# Fitting a nanobody to a DUF1273 domain

How does a binder grip a surface where oily side chains lie among acids and amides? Covering hydrocarbon is generally favorable, but a polar group stripped of water needs a new partner. A site on the DUF1273 domain-containing protein of an unclassified Pseudoflavonifractor poses this problem across helix, strand and loop. The structures and binding effects described here all come from computation, not measurement.

Target: MSDFSSVESKVEQLISTLLTHHQHVDFLVGRNGDFDLLVTAAIKRWQSQTHSDACSLIWMLPYPTAELQTHLFDFEAYYDDIEVCQTAAQAHPKQAFQIRNREMVERSNLVVFYVAHSHGGAYQTLCYARKRGKALVNLAFPE

Starting nanobody: QVQLQESGGGLVQAGGSLRLSCAASGNISIRRAVGWYRQAPGKEREFVAAILRKDDAIYADSVKGRFTISRDNAKNTVYLQMNSLKPEDTAVYYCASEGYKYWGQGTQVTVSS

Here is the predicted structure of the unmutated complex.
């Protein structure tokens, strides 16, 4: 990402808007890049500042990663829930993250991206979301 | 003061089964994540299995399909069912609750070939 501050502001505005219009929001997140971590941190700040349980921060993994196994209790305390995508866990390792990403898309009412380039895993997931007719927002471009 | 107690260890032949228990007492709750770890002599402690707050279970690759973790909230106890045991499962097994603040004393599991 070329501008954390601008993207961070967009993410915070989106979180605020969603939680103004909905009684509860589940945020399904990964840990696969800077955008995932930026979004996660913004949600945690919102939870800390508001002391509200109006949203749940859910980390979805394709399989129990070494990172999770090593830091289990830190992650258990940080996230409201940790889920393993069983379909991804049973698949070939080369396909596991894409299967997890597709499951996140299928479960979501809105999919939020930061995709500036026409390549890579995030781009493939955006294309999948469009093909499936899912509501989506790409924060790499002005709305 | 000890607030987690492992039990159920012992000597078993390869292919056999054991069930370990991790009983919590005092103010310790097992309704959040509880993990099982093991340490063989001269080796680092390694992750075995954990049960998360929504009862999702995660397993190390070396035990997946052979071990099953479960929780009984009424008894404040977590169980590790160990089937198809192998000599490489020989270790002291420890349970731990959230934050590594509460550890049991360990229970010895020895699998003879």
């Amino acid at each position: 990402m070329s501008d954390f501050s601008s993207v961070e502001s967009k993410v915070e505005q989106l979180i605020s808007t969603l939680l103004t219009h909905h009684q509860h929001v589940d945020f399904l997140v990964g840990r696969n890049g800077d955008f995932d971590l930026l979004v996660t941190a913004a949600i945690k700040r919102w939870q800390s500042q508001t002391h509200s349980d109006a949203c749940s921060l859910i980390w979805m993994l394709p399989y129990p990663t070494a990172e999770l196994q090593t830091h289990l209790f830190d992650f258990e305390a940080y996230y409201d829930d940790i889920e393993v995508c069983q379909t991804a866990a049973q698949a070939h390792p080369k396909q596991a993250f894409q299967i997890r990403n597709r499951e996140m898309v299928e479960r979501s009412n809105l999919v939020v991206f930061y995709v500036a380039h026409s390549h890579g895993g995030a781009y493939q997931t955006l294309c999948y979301a469009r093909k499936r007719g899912k509501a989506l927002v790409n924060l790499a471009f002005p709305e | 003061q000890v607030q987690l107690q492992e039990s159920g260890g012992g000597l078993v032949q390869a292919g056999g089964s054991l069930r370990l228990s991790c009983a919590a007492s005092g103010n310790i709750s097992i309704r959040r994540a509880v993990g099982w770890y093991r340490q063989a002599p001269g080796k680092e402690r390694e992750f075995v299995a954990a049960i998360l707050r929504k009862d999702d279970a995660i397993y190390a690759d070396s035990v997946k399909g052979r071990f099953t973790i479960s929780r009984d909230n009424a008894k404040n106890t977590v169980y590790l069912q160990m089937n198809s045991l192998k000599p490489e499962d020989t270790a002291v097994y420890y349970c731990a609750s959230e934050g590594y603040k509460y550890w049991g004393q360990g229970t010895q599991v020895t699998v003879s070939s």

Residues are numbered sequentially along each chain, not by an antibody scheme. Each mutant is made from the template, meaning the best design so far.

Initially, binder Ala33, Tyr37, Ala96 and Tyr100 gather around the target's helical Phe73, while binder Arg32 and Arg53 form salt bridges with target Glu76. In CDR2, Leu52 and Lys54 meet the target's strand residues Ile82 and Asp81, and Ile58 rests against target Pro64 and Leu68.

## 1. Leu52Ile and Glu98Thr

For the Leu52Ile, Glu98Thr mutant, the predicted strength of binding shrinks sharply. In the template, Leu52 lies against target Ile82, and Glu98 in CDR3 grazes target Phe73. The mutant cannot be placed reliably on the target, so contacts cannot explain the loss. Neither edit is kept.

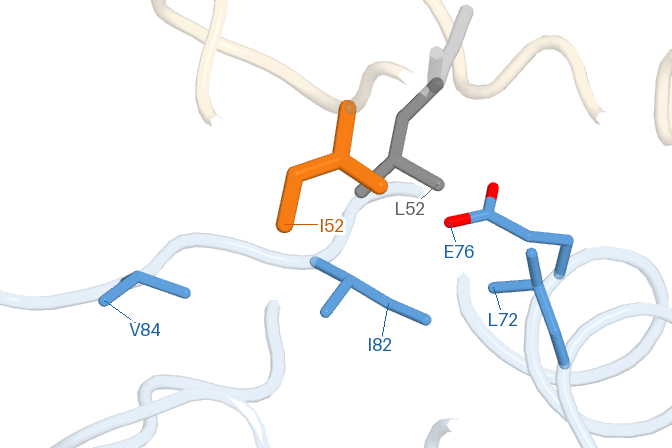
Leu52Ile, with the old side chain gray, the new one orange, and target Leu72, Glu76, Ile82 and Val84 blue. In every panel, a dashed line is a polar contact in that particular model; the text counts only contacts that most of the models share.

## 2. Lys54Ile and Ile58Val

The binder bearing Lys54Ile and Ile58Val is predicted to stick less well than the template, which stays. Isoleucine cannot replace the lysine's salt bridge to target Asp81, and valine offers less hydrocarbon to target Pro64 and Leu68. Either loss could matter, but the mutant's position is uncertain.

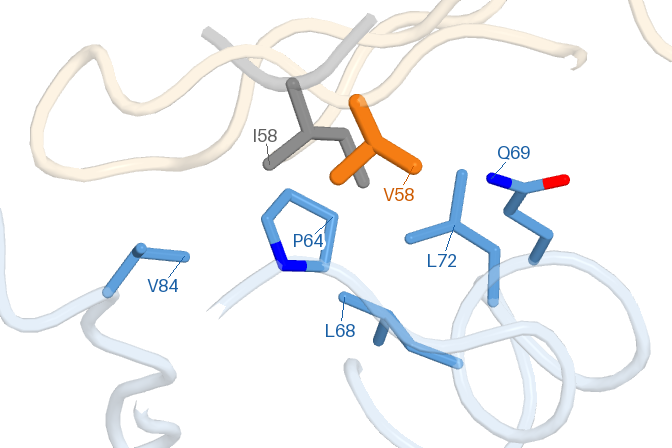
Ile58Val near target Pro64, Leu68, Gln69 and Leu72.

## 3. Val34Phe, Arg53His and Lys54Arg

Val34Phe, Arg53His and Lys54Arg leave the nanobody a much weaker binder in the model, and are dropped. Binder Val34 in CDR1 only brushes target Phe73, whereas Arg53 and Lys54 pair with target Glu76 and Asp81. Arginine preserves lysine's charge, but histidine is mostly neutral and phenylalanine adds bulk. No dependable complex emerges to show which matters.

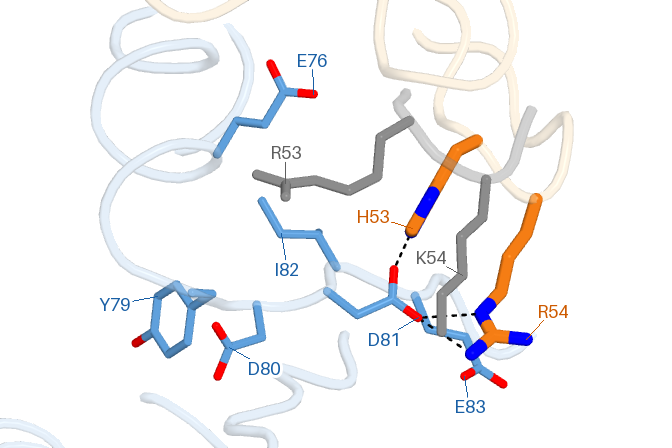
Arg53His and Lys54Arg near target Glu76, Asp81 and Glu83.

## 4. Ala33Ile, Asp56Tyr and Ala57Gly

The computed verdict on Ala33Ile, Asp56Tyr and Ala57Gly is beneficial, and this mutant becomes the template. In CDR1, Ile33 keeps alanine's contacts with target Phe73 and Glu76, reaches Leu72, and adds a backbone hydrogen bond to Glu76. In CDR2, Asp56 hardly meets the target, but Tyr56 lies against target Pro64, Val84 and Gln86. Position 57 makes no lasting contact either way.

Elsewhere, binder Lys54 meets target Glu83, and the backbone of binder Tyr59 hydrogen-bonds to target Gln69. Binder Leu52 loosens from target Ile82, and binder Arg53 loses its bonds to target Glu76. Broader nonpolar coverage plausibly outweighs these losses, though no single edit can take the credit.

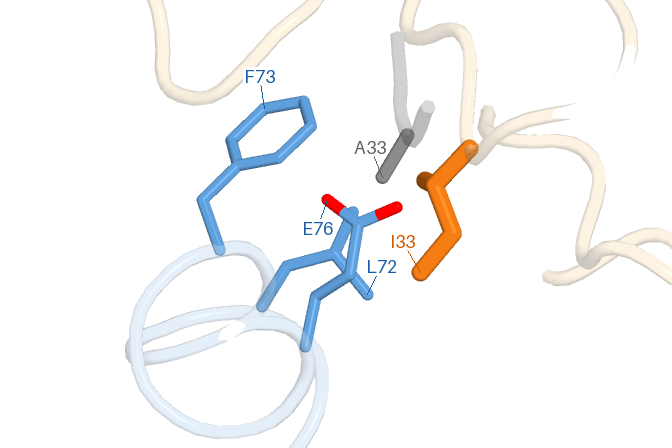
Ala33Ile near target Leu72, Phe73 and Glu76.

## 5. Ile58Trp

The Ile58Trp mutant's predicted affinity decreases, so the template stands. Tryptophan retains isoleucine's contacts with target Pro64 and Leu68 and adds Gln69 and Leu72, while binder Tyr59 loses its backbone hydrogen bond to Gln69. Perhaps covering that polar residue without replacing the bond costs more than the added contact returns.

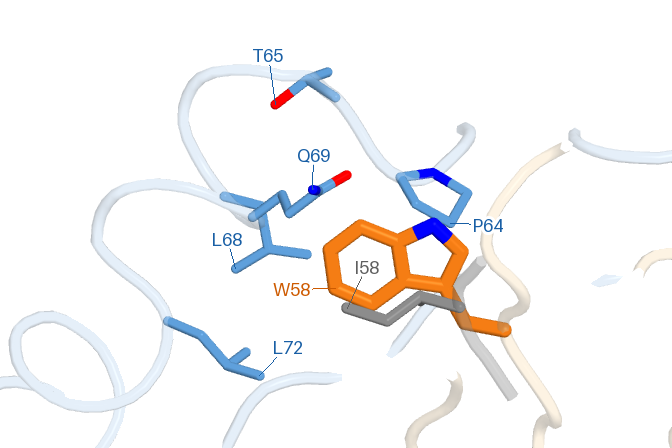
Ile58Trp near target Pro64, Leu68, Gln69 and Leu72.

## 6. Ile28Val and Tyr56Asp

With Ile28Val and Tyr56Asp, modelled binding strength falls, and both are discarded. Position 28 in CDR1 has no stable contact before or after. Binder Asp56 hydrogen-bonds to target Gln86 but gives up the ring's packing against Pro64, Val84 and Gln86. That exchange is the likelier cause, since a small carboxylate covers hydrocarbon poorly.

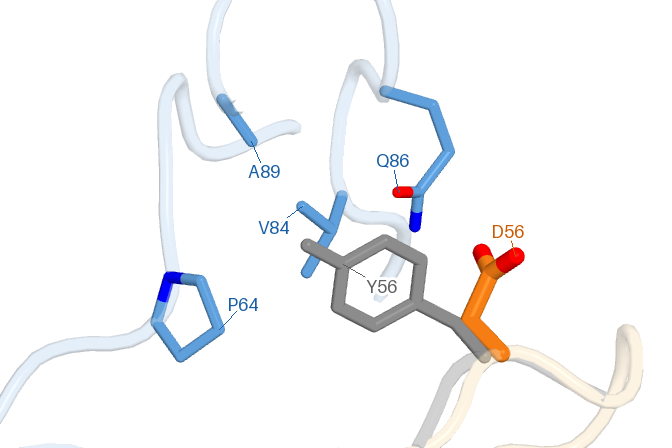
Tyr56Asp near target Pro64, Val84, Gln86 and Ala89.

## 7. Ile33Val and Leu52Lys

The binder carrying Ile33Val and Leu52Lys is expected to hold far less well than the template, which is retained. Valine shortens the side chain facing target Leu72, Phe73 and Glu76. Lysine puts a charge where leucine skims the target's nonpolar Leu72, Ile82 and Val84. Both are plausible penalties, but the mutant has no trustworthy placement to check them against.

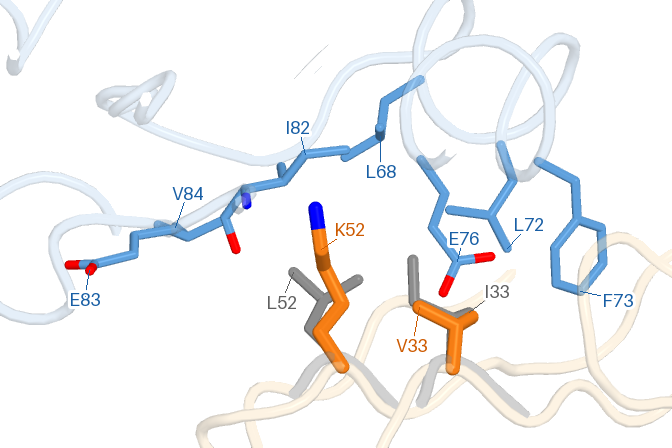
Ile33Val and Leu52Lys, laid onto the template's pose, near target Leu72, Phe73, Glu76, Ile82 and Val84.

## 8. Ile58Gln

Ile58Gln makes the nanobody a far weaker predicted binder and is not kept. How the mutant sits is unresolved, but this lone edit does isolate the position. Target Pro64 and Leu68, which isoleucine covers, offer hydrocarbon side chains, so a polar amide probably suits them poorly.

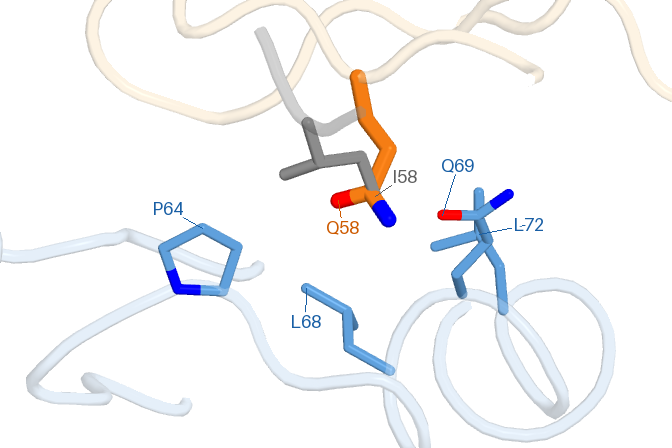
Ile58Gln near target Pro64, Leu68, Gln69 and Leu72.

## 9. Tyr56Asp, Ile58Val and Lys101Asp

For Tyr56Asp, Ile58Val and Lys101Asp, the computed verdict is strongly detrimental, and the template is unchanged. Binder Tyr56 and Ile58 both lean on target Pro64, while Lys101 in CDR3 has no regular target partner. Shrinking both neighbors of the proline may uncover it, although the new contacts cannot be established.

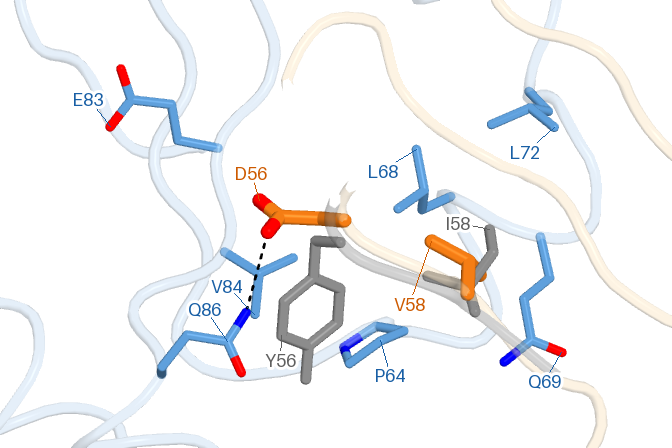
Ile58Val and Tyr56Asp near target Pro64, Leu68, Val84 and Gln86.

## 10. Arg32Gly and Asp55Gly

The Arg32Gly, Asp55Gly mutant's predicted affinity increases, making it the template. Binder Arg32 lies against target Glu76 and forms a salt bridge with it, whereas Gly32 scarcely reaches it. Position 55 in CDR2 has no persistent contact in either form, but binder Leu52 regains target Ile82.

The contacts at the edited positions do not explain the gain. Glycine allows unusual backbone angles, so one or both loops may settle more comfortably.

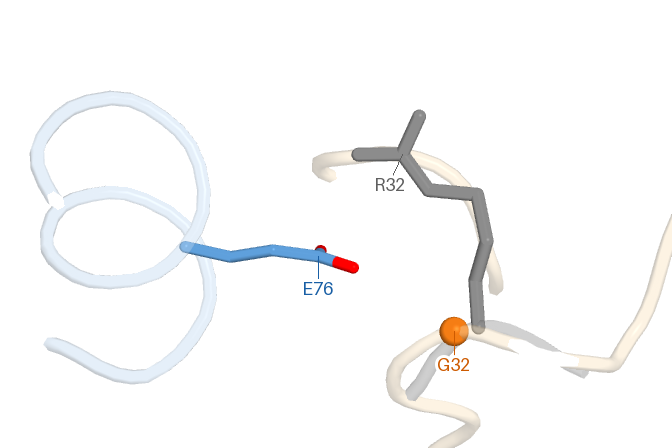
Arg32Gly near target Glu76.

## 11. Ile58Trp

For Ile58Trp on this template, the predicted strength of binding grows, and the edit is carried forward. Tryptophan covers target Leu72 as well as Pro64 and Leu68, and now hydrogen-bonds to Gln69. Binder Leu52 gains target Glu83 and Val84, and binder Lys54 forms a salt bridge with target Asp81 as binder Arg53 loses its packing there.

The same edit is unfavorable in mutant 5, which differs only at positions 32 and 55. The glycine background may let the indole use both its broad face and its NH group. An edit's value depends on the sequence around it.

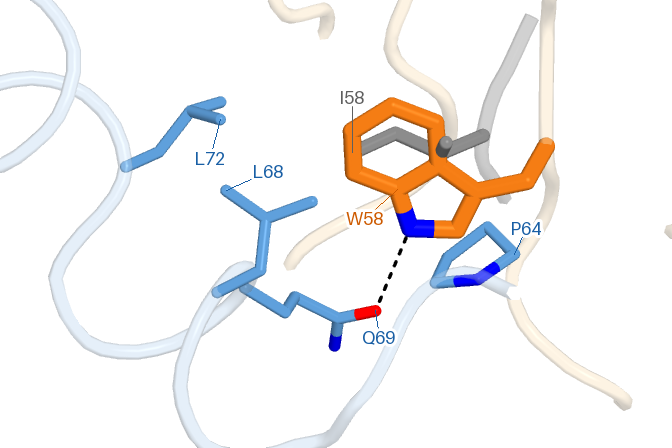
Ile58Trp near target Pro64, Leu68, Gln69 and Leu72.

## 12. Gly32Asp and Ala96Val

The binder bearing Gly32Asp and Ala96Val is modelled to stick worse than the template, so neither edit stays. Where glycine makes only glancing contact, Asp32 presses a negative charge close to target Glu76. In CDR3, Val96 meets target Phe73 as alanine does. Repulsion is the readier explanation, though the valine may contribute.

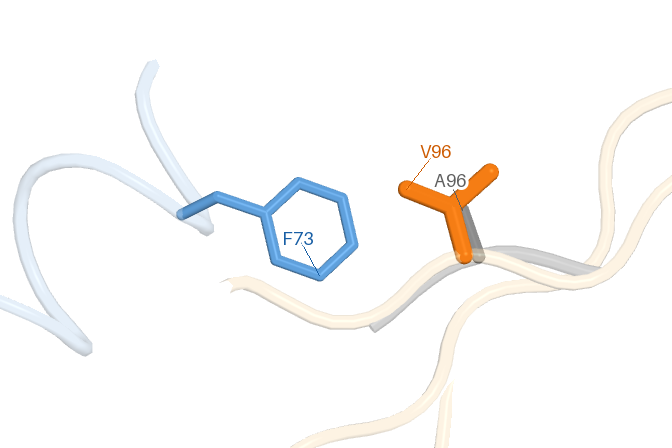
Ala96Val near target Phe73.

## 13. Glu98Gly and Lys101Gly

Glu98Gly and Lys101Gly leave the nanobody a stronger predicted binder, and both enter the template. Binder Glu98 by now rests against target Phe73, Glu76 and Ala77, while Gly98 merely brushes the first two. Position 101 still makes no regular contact, and framework Tyr37 loses target Phe73. Removing an acid beside target Glu76 may repay the lost packing, but the two edits are not tested separately.

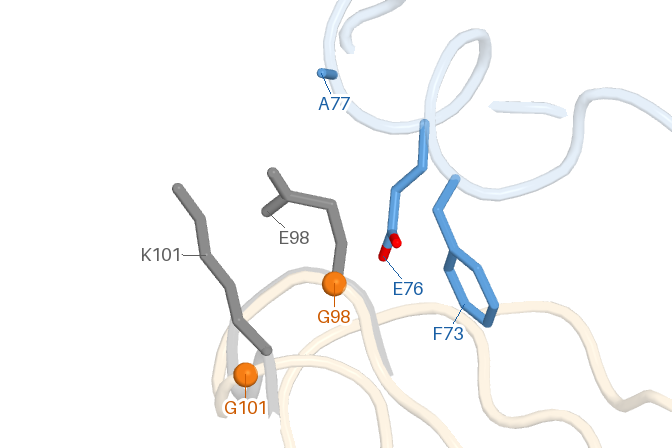
Glu98Gly and Lys101Gly with target Phe73, Glu76 and Ala77.

## 14. Arg31Glu and Tyr56Asn

The Arg31Glu, Tyr56Asn mutant's computed affinity decreases steeply, and the template stays. Binder Tyr56 covers target Pro64, Val84 and Ala89, a nonpolar patch that asparagine probably serves poorly. Arg31 in CDR1 has no stable contact, yet reversing its charge could also hurt against an acidic site. No reliable complex is available to settle the matter.

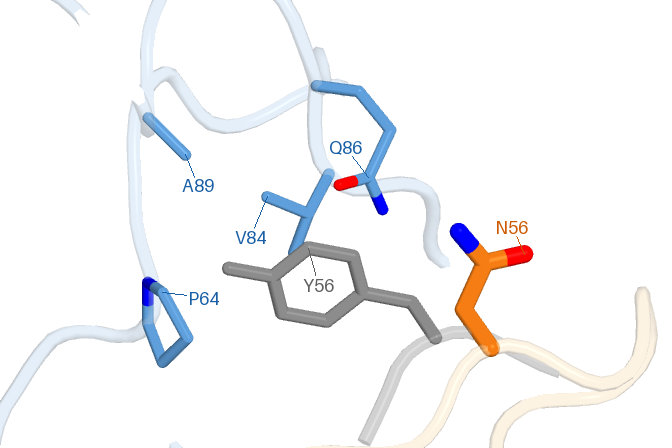
Tyr56Asn near target Pro64, Val84, Gln86 and Ala89.

## 15. Trp58Val

For Trp58Val, predicted binding weakens, and the template keeps tryptophan. Valine touches target Pro64 and Gln69 but gives up Leu68, Leu72 and the side-chain hydrogen bond. Binder Leu52 and Tyr56 also lose target Glu83 and Ala89, respectively. Binder Tyr37 regains target Phe73 and binder Tyr59 its backbone bond to Gln69, apparently too little to replace the ring.

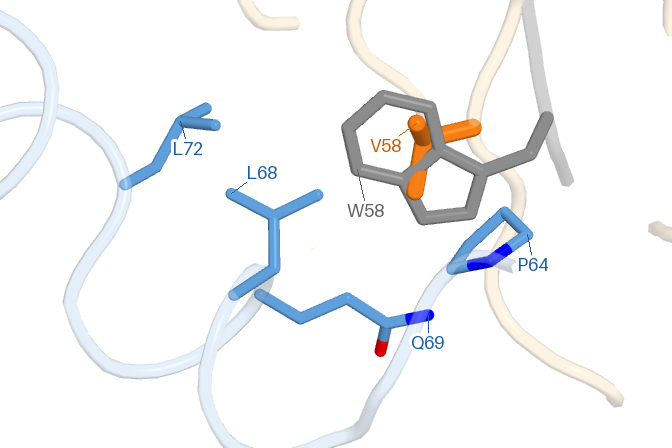
Trp58Val near target Pro64, Leu68, Gln69 and Leu72.

## What this target wants from a binder

The best design is mutant 13, predicted to bind far better than the start, with a confidently modelled interface. It carries Arg32Gly, Ala33Ile, Asp55Gly, Asp56Tyr, Ala57Gly, Ile58Trp, Glu98Gly and Lys101Gly.

Final nanobody: QVQLQESGGGLVQAGGSLRLSCAASGNISIRGIVGWYRQAPGKEREFVAAILRKGYGWYADSVKGRFTISRDNAKNTVYLQMNSLKPEDTAVYYCASGGYGYWGQGTQVTVSS

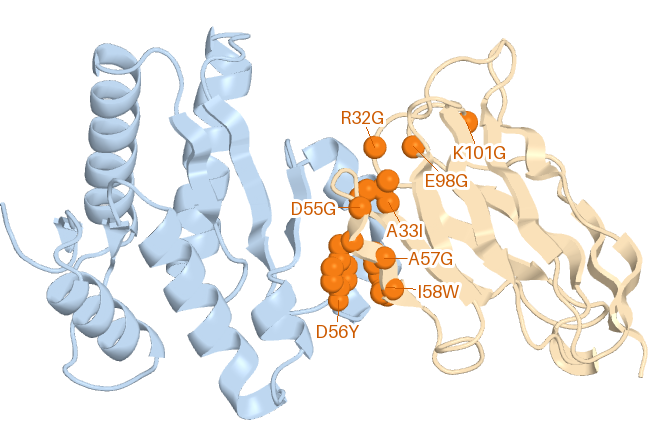
The final complex, with the target pale blue, the binder pale orange, and side chains that differ from the start as orange spheres.

The predictions favor aromatic side chains in CDR2 around target Pro64. Binder Tyr56 extends to target Val84 and Ala89, while binder Trp58 covers target Leu68 and Leu72 and hydrogen-bonds to Gln69. Tryptophan beats isoleucine only in the background with Gly32 and Gly55. On the helical surface, the favored side chains are nonpolar: binder Ile33 and Ala96 meet target Phe73, and framework Phe47 meets target Gln69.

Along the strand, the favored design keeps binder Leu52 against target Ile82, with the positive binder residues Arg53 and Lys54 pairing with target Asp81, and Lys54 also with Glu83. Lys54 does lie near a like charge, target Arg107.

The predictions argue against valine or glutamine at binder position 58. With less certainty, because the edits come in groups, they disfavor small polar residues at 56, isoleucine or lysine at 52, and acids at 32 or 98, where the best design presents only glycine to target Glu76.